User: The target is a glutaredoxin domain-containing protein from an unclassified Alteromonas.

Target sequence: MLHIYGYKGCHYCELAQEFLTAKGLPYKYYDIKSPQQKDKLDFIKDQGFTSVPQVYLDDKHIGGYNDLYSAVMLGSISK

Starting minibinder: MSEKDLEALKELAKELEKIKEEAKKLYKAGMSLEEIVKEMFSMATNIIDELRKKGKLSKLFVRRAMKALDEMIEEFLEEMKKLQ

Reply: All structures and outcomes here are computed predictions, not laboratory measurements.

User: What does V62R+L77I do to the starting binder?

Reply: The modelled interface is about the same, so the starting design remains the incumbent. Both edits are in binder helix 3. R62 only grazes target H11 and L15, as valine does, and I77 takes over leucine's hydrophobic contact with target M73 and L74. Binder R63 loses its salt bridge to target E18, with no evident net cost.

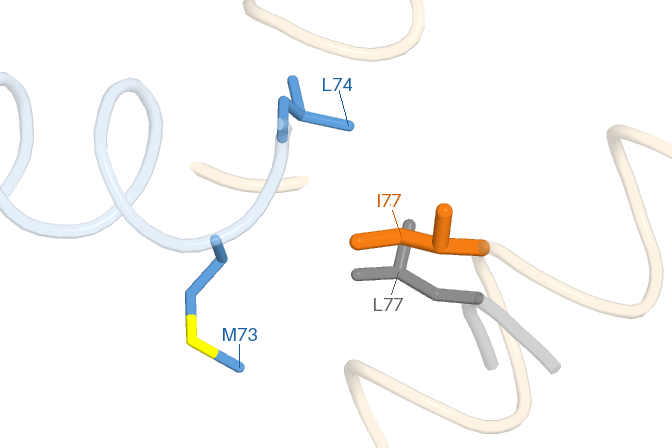
L77I beside target M73 and L74, with the old side chain gray, the new one orange and target residues blue. Here and below, any dashes link polar atoms that lie close in one sampled model; the description keeps to bonds found in a majority of the models.

User: What about F41A+M66S+D70E?

Reply: The modelled interface deteriorates, and the edits are dropped. In the incumbent, F41 on helix 2 rests against target Y65, N66 and Y69, M66 meets target L15 and Y65, and D70 hydrogen-bonds to target Y69. The mutant cannot be placed reliably, so its contacts are unknown. Shrinking two hydrophobic side chains together may remove too much packing, but no single edit can be blamed.

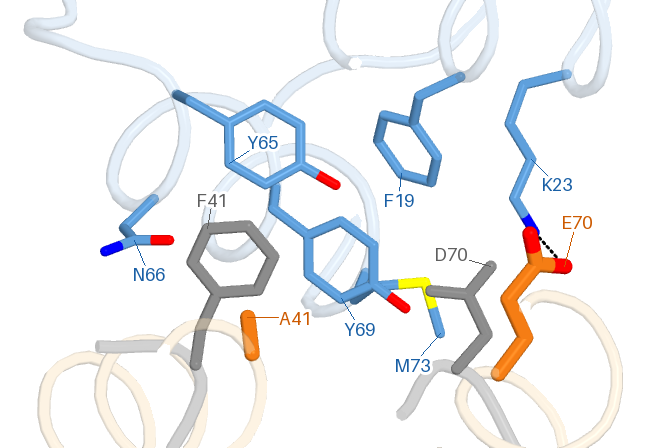
D70E and F41A, with target F19, K23, Y65, N66, Y69 and M73.

User: And E34A+K59P?

Reply: There is little change, and the incumbent stays. A34 loses glutamate's contact with target L74 but keeps the backbone hydrogen bond to target S70. Binder position 59 has no stable partner either way. Binder D49's hydrogen bond to target Y12 and R63's salt bridge also disappear, suggesting that neither is essential.

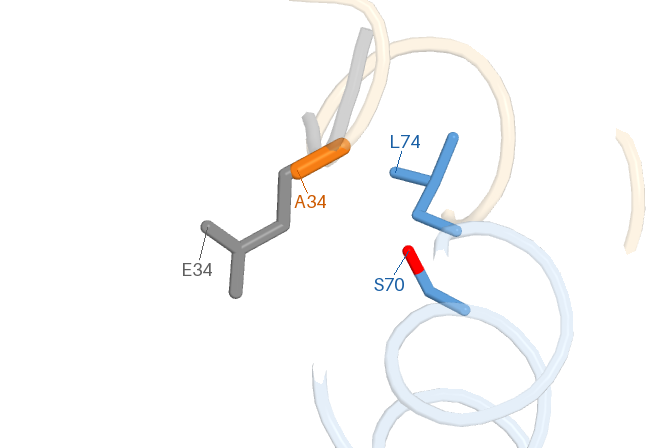
E34A, with target S70 and L74.

User: How does V37Y+D49L+R63K fare?

Reply: The modelled interface deteriorates sharply, and the mutant is discarded. Binder V37 originally sits against target Y69 and S70, while D49 and R63 make polar links to target Y12 and E18. No dependable arrangement emerges for the mutant. Tyrosine could be too bulky for valine's place, though the edits' effects cannot be separated here.

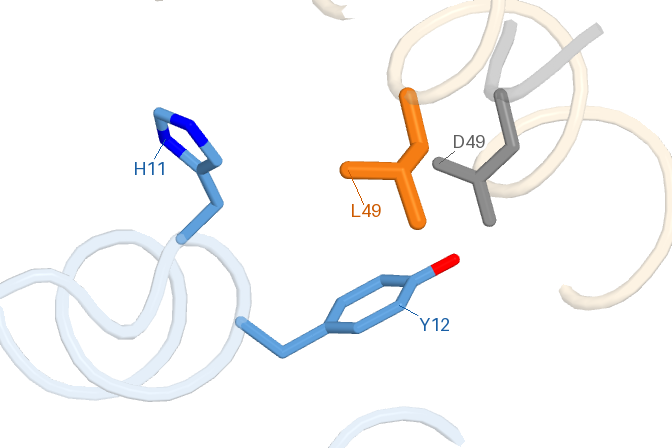
D49L, with target H11 and Y12.

User: What does R63K do alone?

Reply: The modelled interface holds steady, and the incumbent keeps R63. Lysine retains the positive charge but only brushes target E18, losing the salt bridge, while binder L69 gains contact with target Y69. The previous decline therefore probably involves V37Y, D49L or the combination.

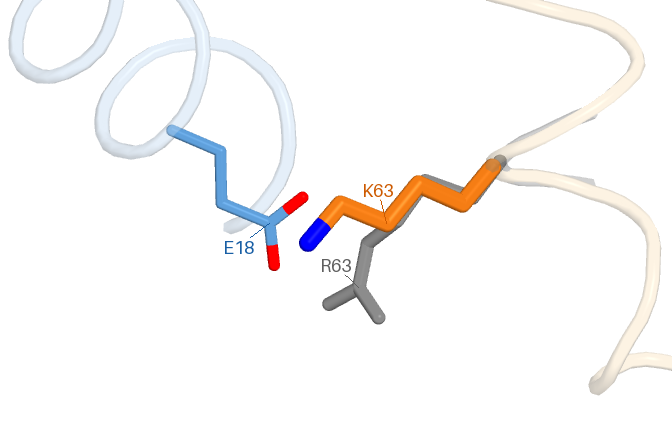
R63K, with target E18.

User: And T45V?

Reply: It makes no appreciable difference and is not kept. Valine replaces threonine's hydroxyl with a methyl group, and either of these similarly shaped side chains lies against target Y12 from binder helix 2.

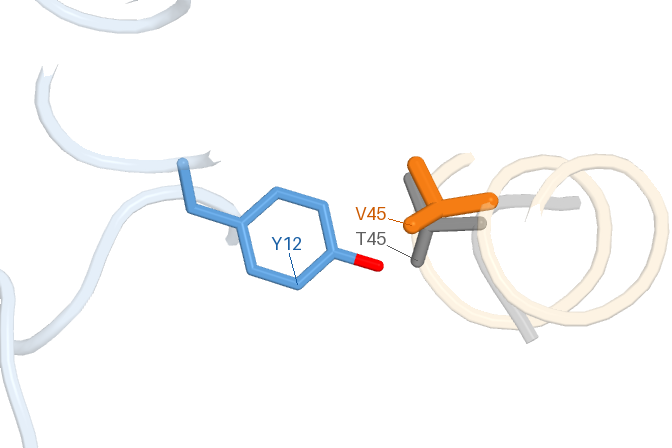
T45V, with target Y12.

User: What happens with D70I?

Reply: The modelled interface improves, making this mutant the incumbent. On helix 3, aspartate's hydrogen bond to target Y69 gives way to isoleucine's contacts with target F19, K23 and M73. An aromatic ring, a methionine and lysine's hydrocarbon stem plausibly suit a nonpolar side chain better than a carboxylate, which is costly to bury.

The binder also shifts. Its F41 reaches target F19 and M73, and its T45 reaches target L15, while its L33, E34 and V37 lose interactions with target L74, S70 and Y69, respectively.

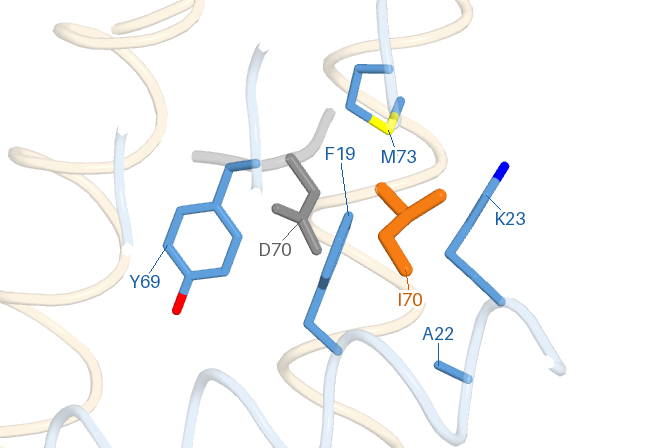
D70I, with target F19, A22, K23, Y69 and M73.

User: On that background, what does T45V+V62R+I73T do?

Reply: The modelled interface improves again, and all three edits carry forward. Binder position 45 trades target Y69 for Y12 while keeping L15. Where V62 simply touches target E18, the longer R62 also lies along target L15 and forms a salt bridge with target E14. T73 keeps isoleucine's contact with target M73 and adds packing and a hydrogen bond to target Y69.

Binder F41 moves off target F19 and M73 and back to Y65. T45V and V62R each appear in earlier neutral mutants, but those precede the shift, so I73T cannot take sole credit.

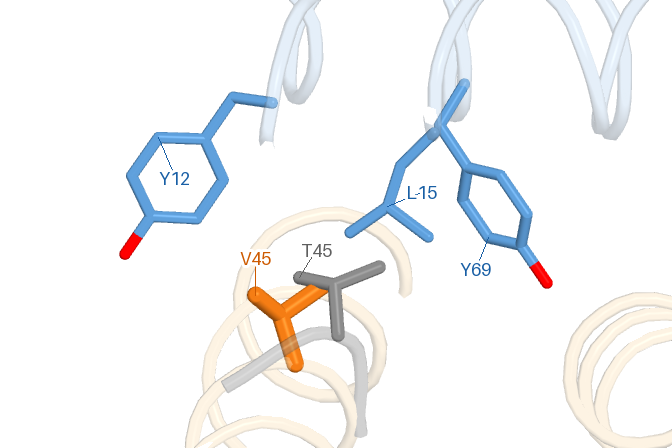
T45V, with target Y12, L15 and Y69.

User: What about I70D+T73I?

Reply: The modelled interface deteriorates greatly, so the incumbent stands. D70 recovers its hydrogen bond to target Y69 but gives up the target's F19, K23 and M73 patch. I73 still touches target Y69 and M73 but lacks threonine's hydrogen bond, and binder M66 loses target F19. V45 and R62 evidently cannot sustain the gain once both these positions revert.

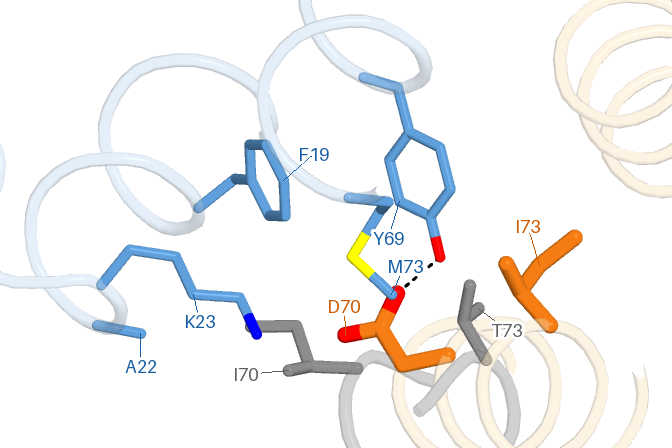
I70D and T73I, with target F19, A22, K23, Y69 and M73.

User: And M66Y+I70W+T73I?

Reply: This brings a large deterioration in the modelled interface, and nothing is kept. In the incumbent, M66 lies against target L15 and F19, with I70 also touching F19. Larger aromatic rings might overcrowd that area, while T73I removes the hydroxyl available to target Y69. With no trustworthy placement for the mutant, these explanations remain guesses.

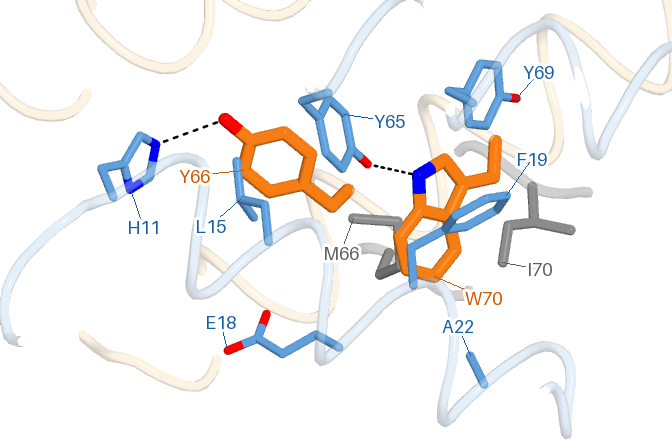
I70W and M66Y, with target residues including L15, F19, Y65 and Y69.

User: How does E34S+F41V+D49K compare?

Reply: It comes out about level, leaving the incumbent in place. S34 keeps the backbone hydrogen bond to target S70 but loses target L74. V41 reaches target Y65, N66 and Y69 just as phenylalanine does, suggesting that the ring is dispensable. K49 settles against target H11, whereas D49 only skims target Y12, and binder R52 loses its own contact with H11.

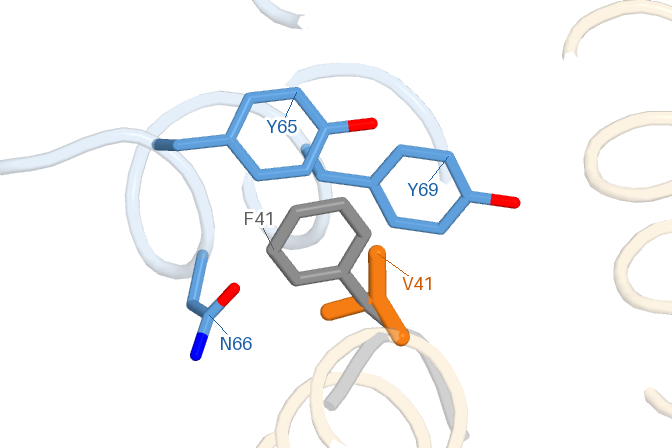
F41V, with target Y65, N66 and Y69.

User: What does L60K do?

Reply: The modelled interface is essentially unchanged, and the edit is left behind. Although this position is on binder helix 3, neither leucine nor lysine engages the target consistently.

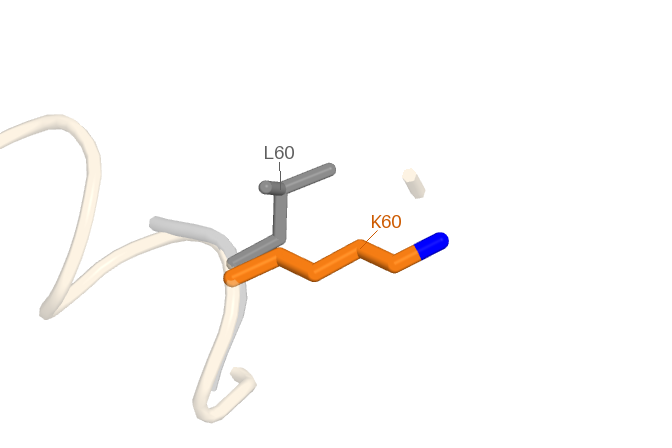
L60K, with no target residue close enough to draw.

User: And E7K?

Reply: The result is again level, so the incumbent keeps E7. The charge reversal is on binder helix 1, where neither side chain has a lasting target contact.

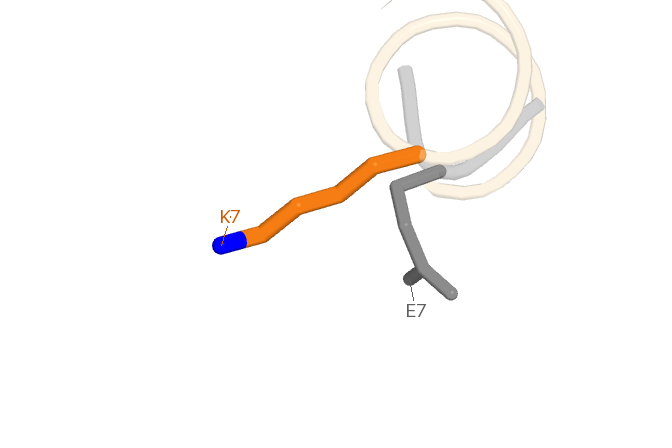
E7K, with no target residue near enough to show.

User: What happens with A29S+F41S?

Reply: The modelled interface improves, and this mutant becomes the incumbent. S41 gives up phenylalanine's packing against target Y65 and N66, keeps target Y69, and hydrogen-bonds to N66. Binder V45 now reaches target Y65, V37 reaches target L74, and D49 hydrogen-bonds to target H11, although K38 loses target N66.

A small polar residue may let helix 2 settle more favorably. Binder position 29, on helix 1, has no stable target contact before or after, so F41S is the likelier contributor, but it is not tested alone.

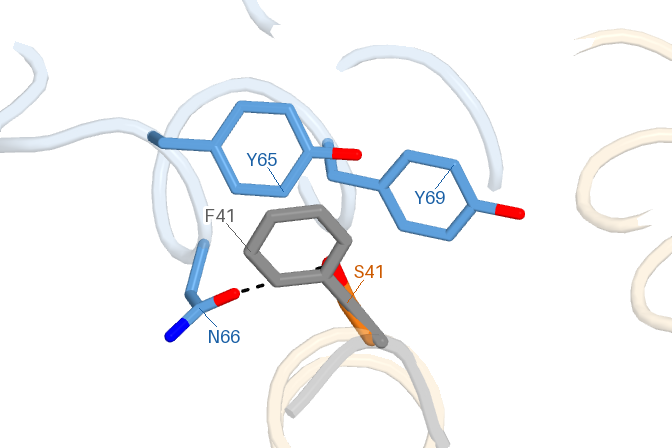
F41S, with target Y65, N66 and Y69.

User: What about S41L+S42Y+R62S?

Reply: The modelled interface stays much the same, and the incumbent is retained. L41 replaces serine's hydrogen bond with packing across target Y65, N66 and Y69. Y42 loses serine's faint touch on target N66, and S62 loses the salt bridge to target E14. New contacts from binder E74 and L77 to target M73 may help compensate, so neither lost polar bond appears indispensable.

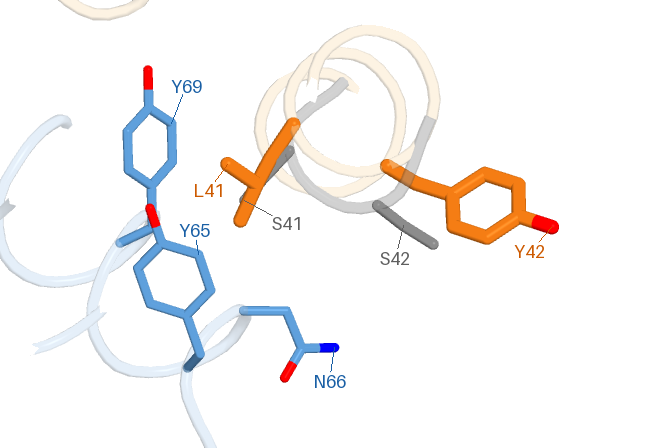
S41L and S42Y, with target Y65, N66 and Y69.

User: And K38Q+K59H?

Reply: There is no clear change, and neither edit is adopted. Q38 exchanges lysine's salt bridge with target D67 for hydrogen bonds to target D67 and S70, apparently a fair trade. H59 loses only a glancing contact with target E18.

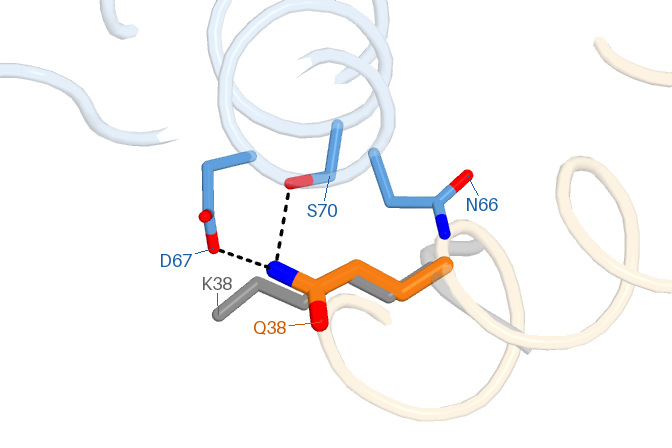
K38Q, with target N66, D67 and S70.

User: Which design is best overall?

Reply: It is the incumbent carrying A29S+F41S+T45V+V62R+D70I+I73T. Its modelled interface is far better than the starting one and is confidently predicted.

Final sequence: MSEKDLEALKELAKELEKIKEEAKKLYKSGMSLEEIVKEMSSMAVNIIDELRKKGKLSKLFRRRAMKALIEMTEEFLEEMKKLQ

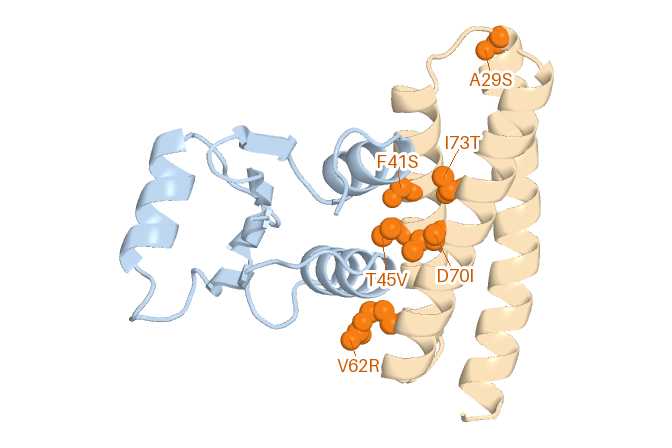
The whole final complex, with the target pale blue, the binder pale orange and side chains that differ from the start as orange spheres.

User: What does this target want from a binder?

Reply: The predictions favor hydrophobic packing from binder helices 2 and 3, supported by polar contacts. The clearest preference is isoleucine over aspartate at binder position 70, facing target F19, K23 and M73. Nearby, binder M66 covers target L15, F19 and Y65, and T73 offers target Y69 both packing and a hydrogen bond, though its contribution is not isolated.

On helix 2, the favored design has compact nonpolar residues at 37, against target Y69, S70 and L74, and at 45, against target Y12, L15 and Y65. Binder position 41 needs no aromatic ring: serine bonds to target N66, and valine and leucine are tolerated in the combinations tried. The salt bridges from binder K38 and R62 to target D67 and E14 appear replaceable.

The predictions disfavor restoring binder D70 and I73 together. More tentatively, since the evidence comes from combined edits, they argue against bulky aromatics at binder positions 37, 66 and 70, and against shrinking 41 and 66 at once.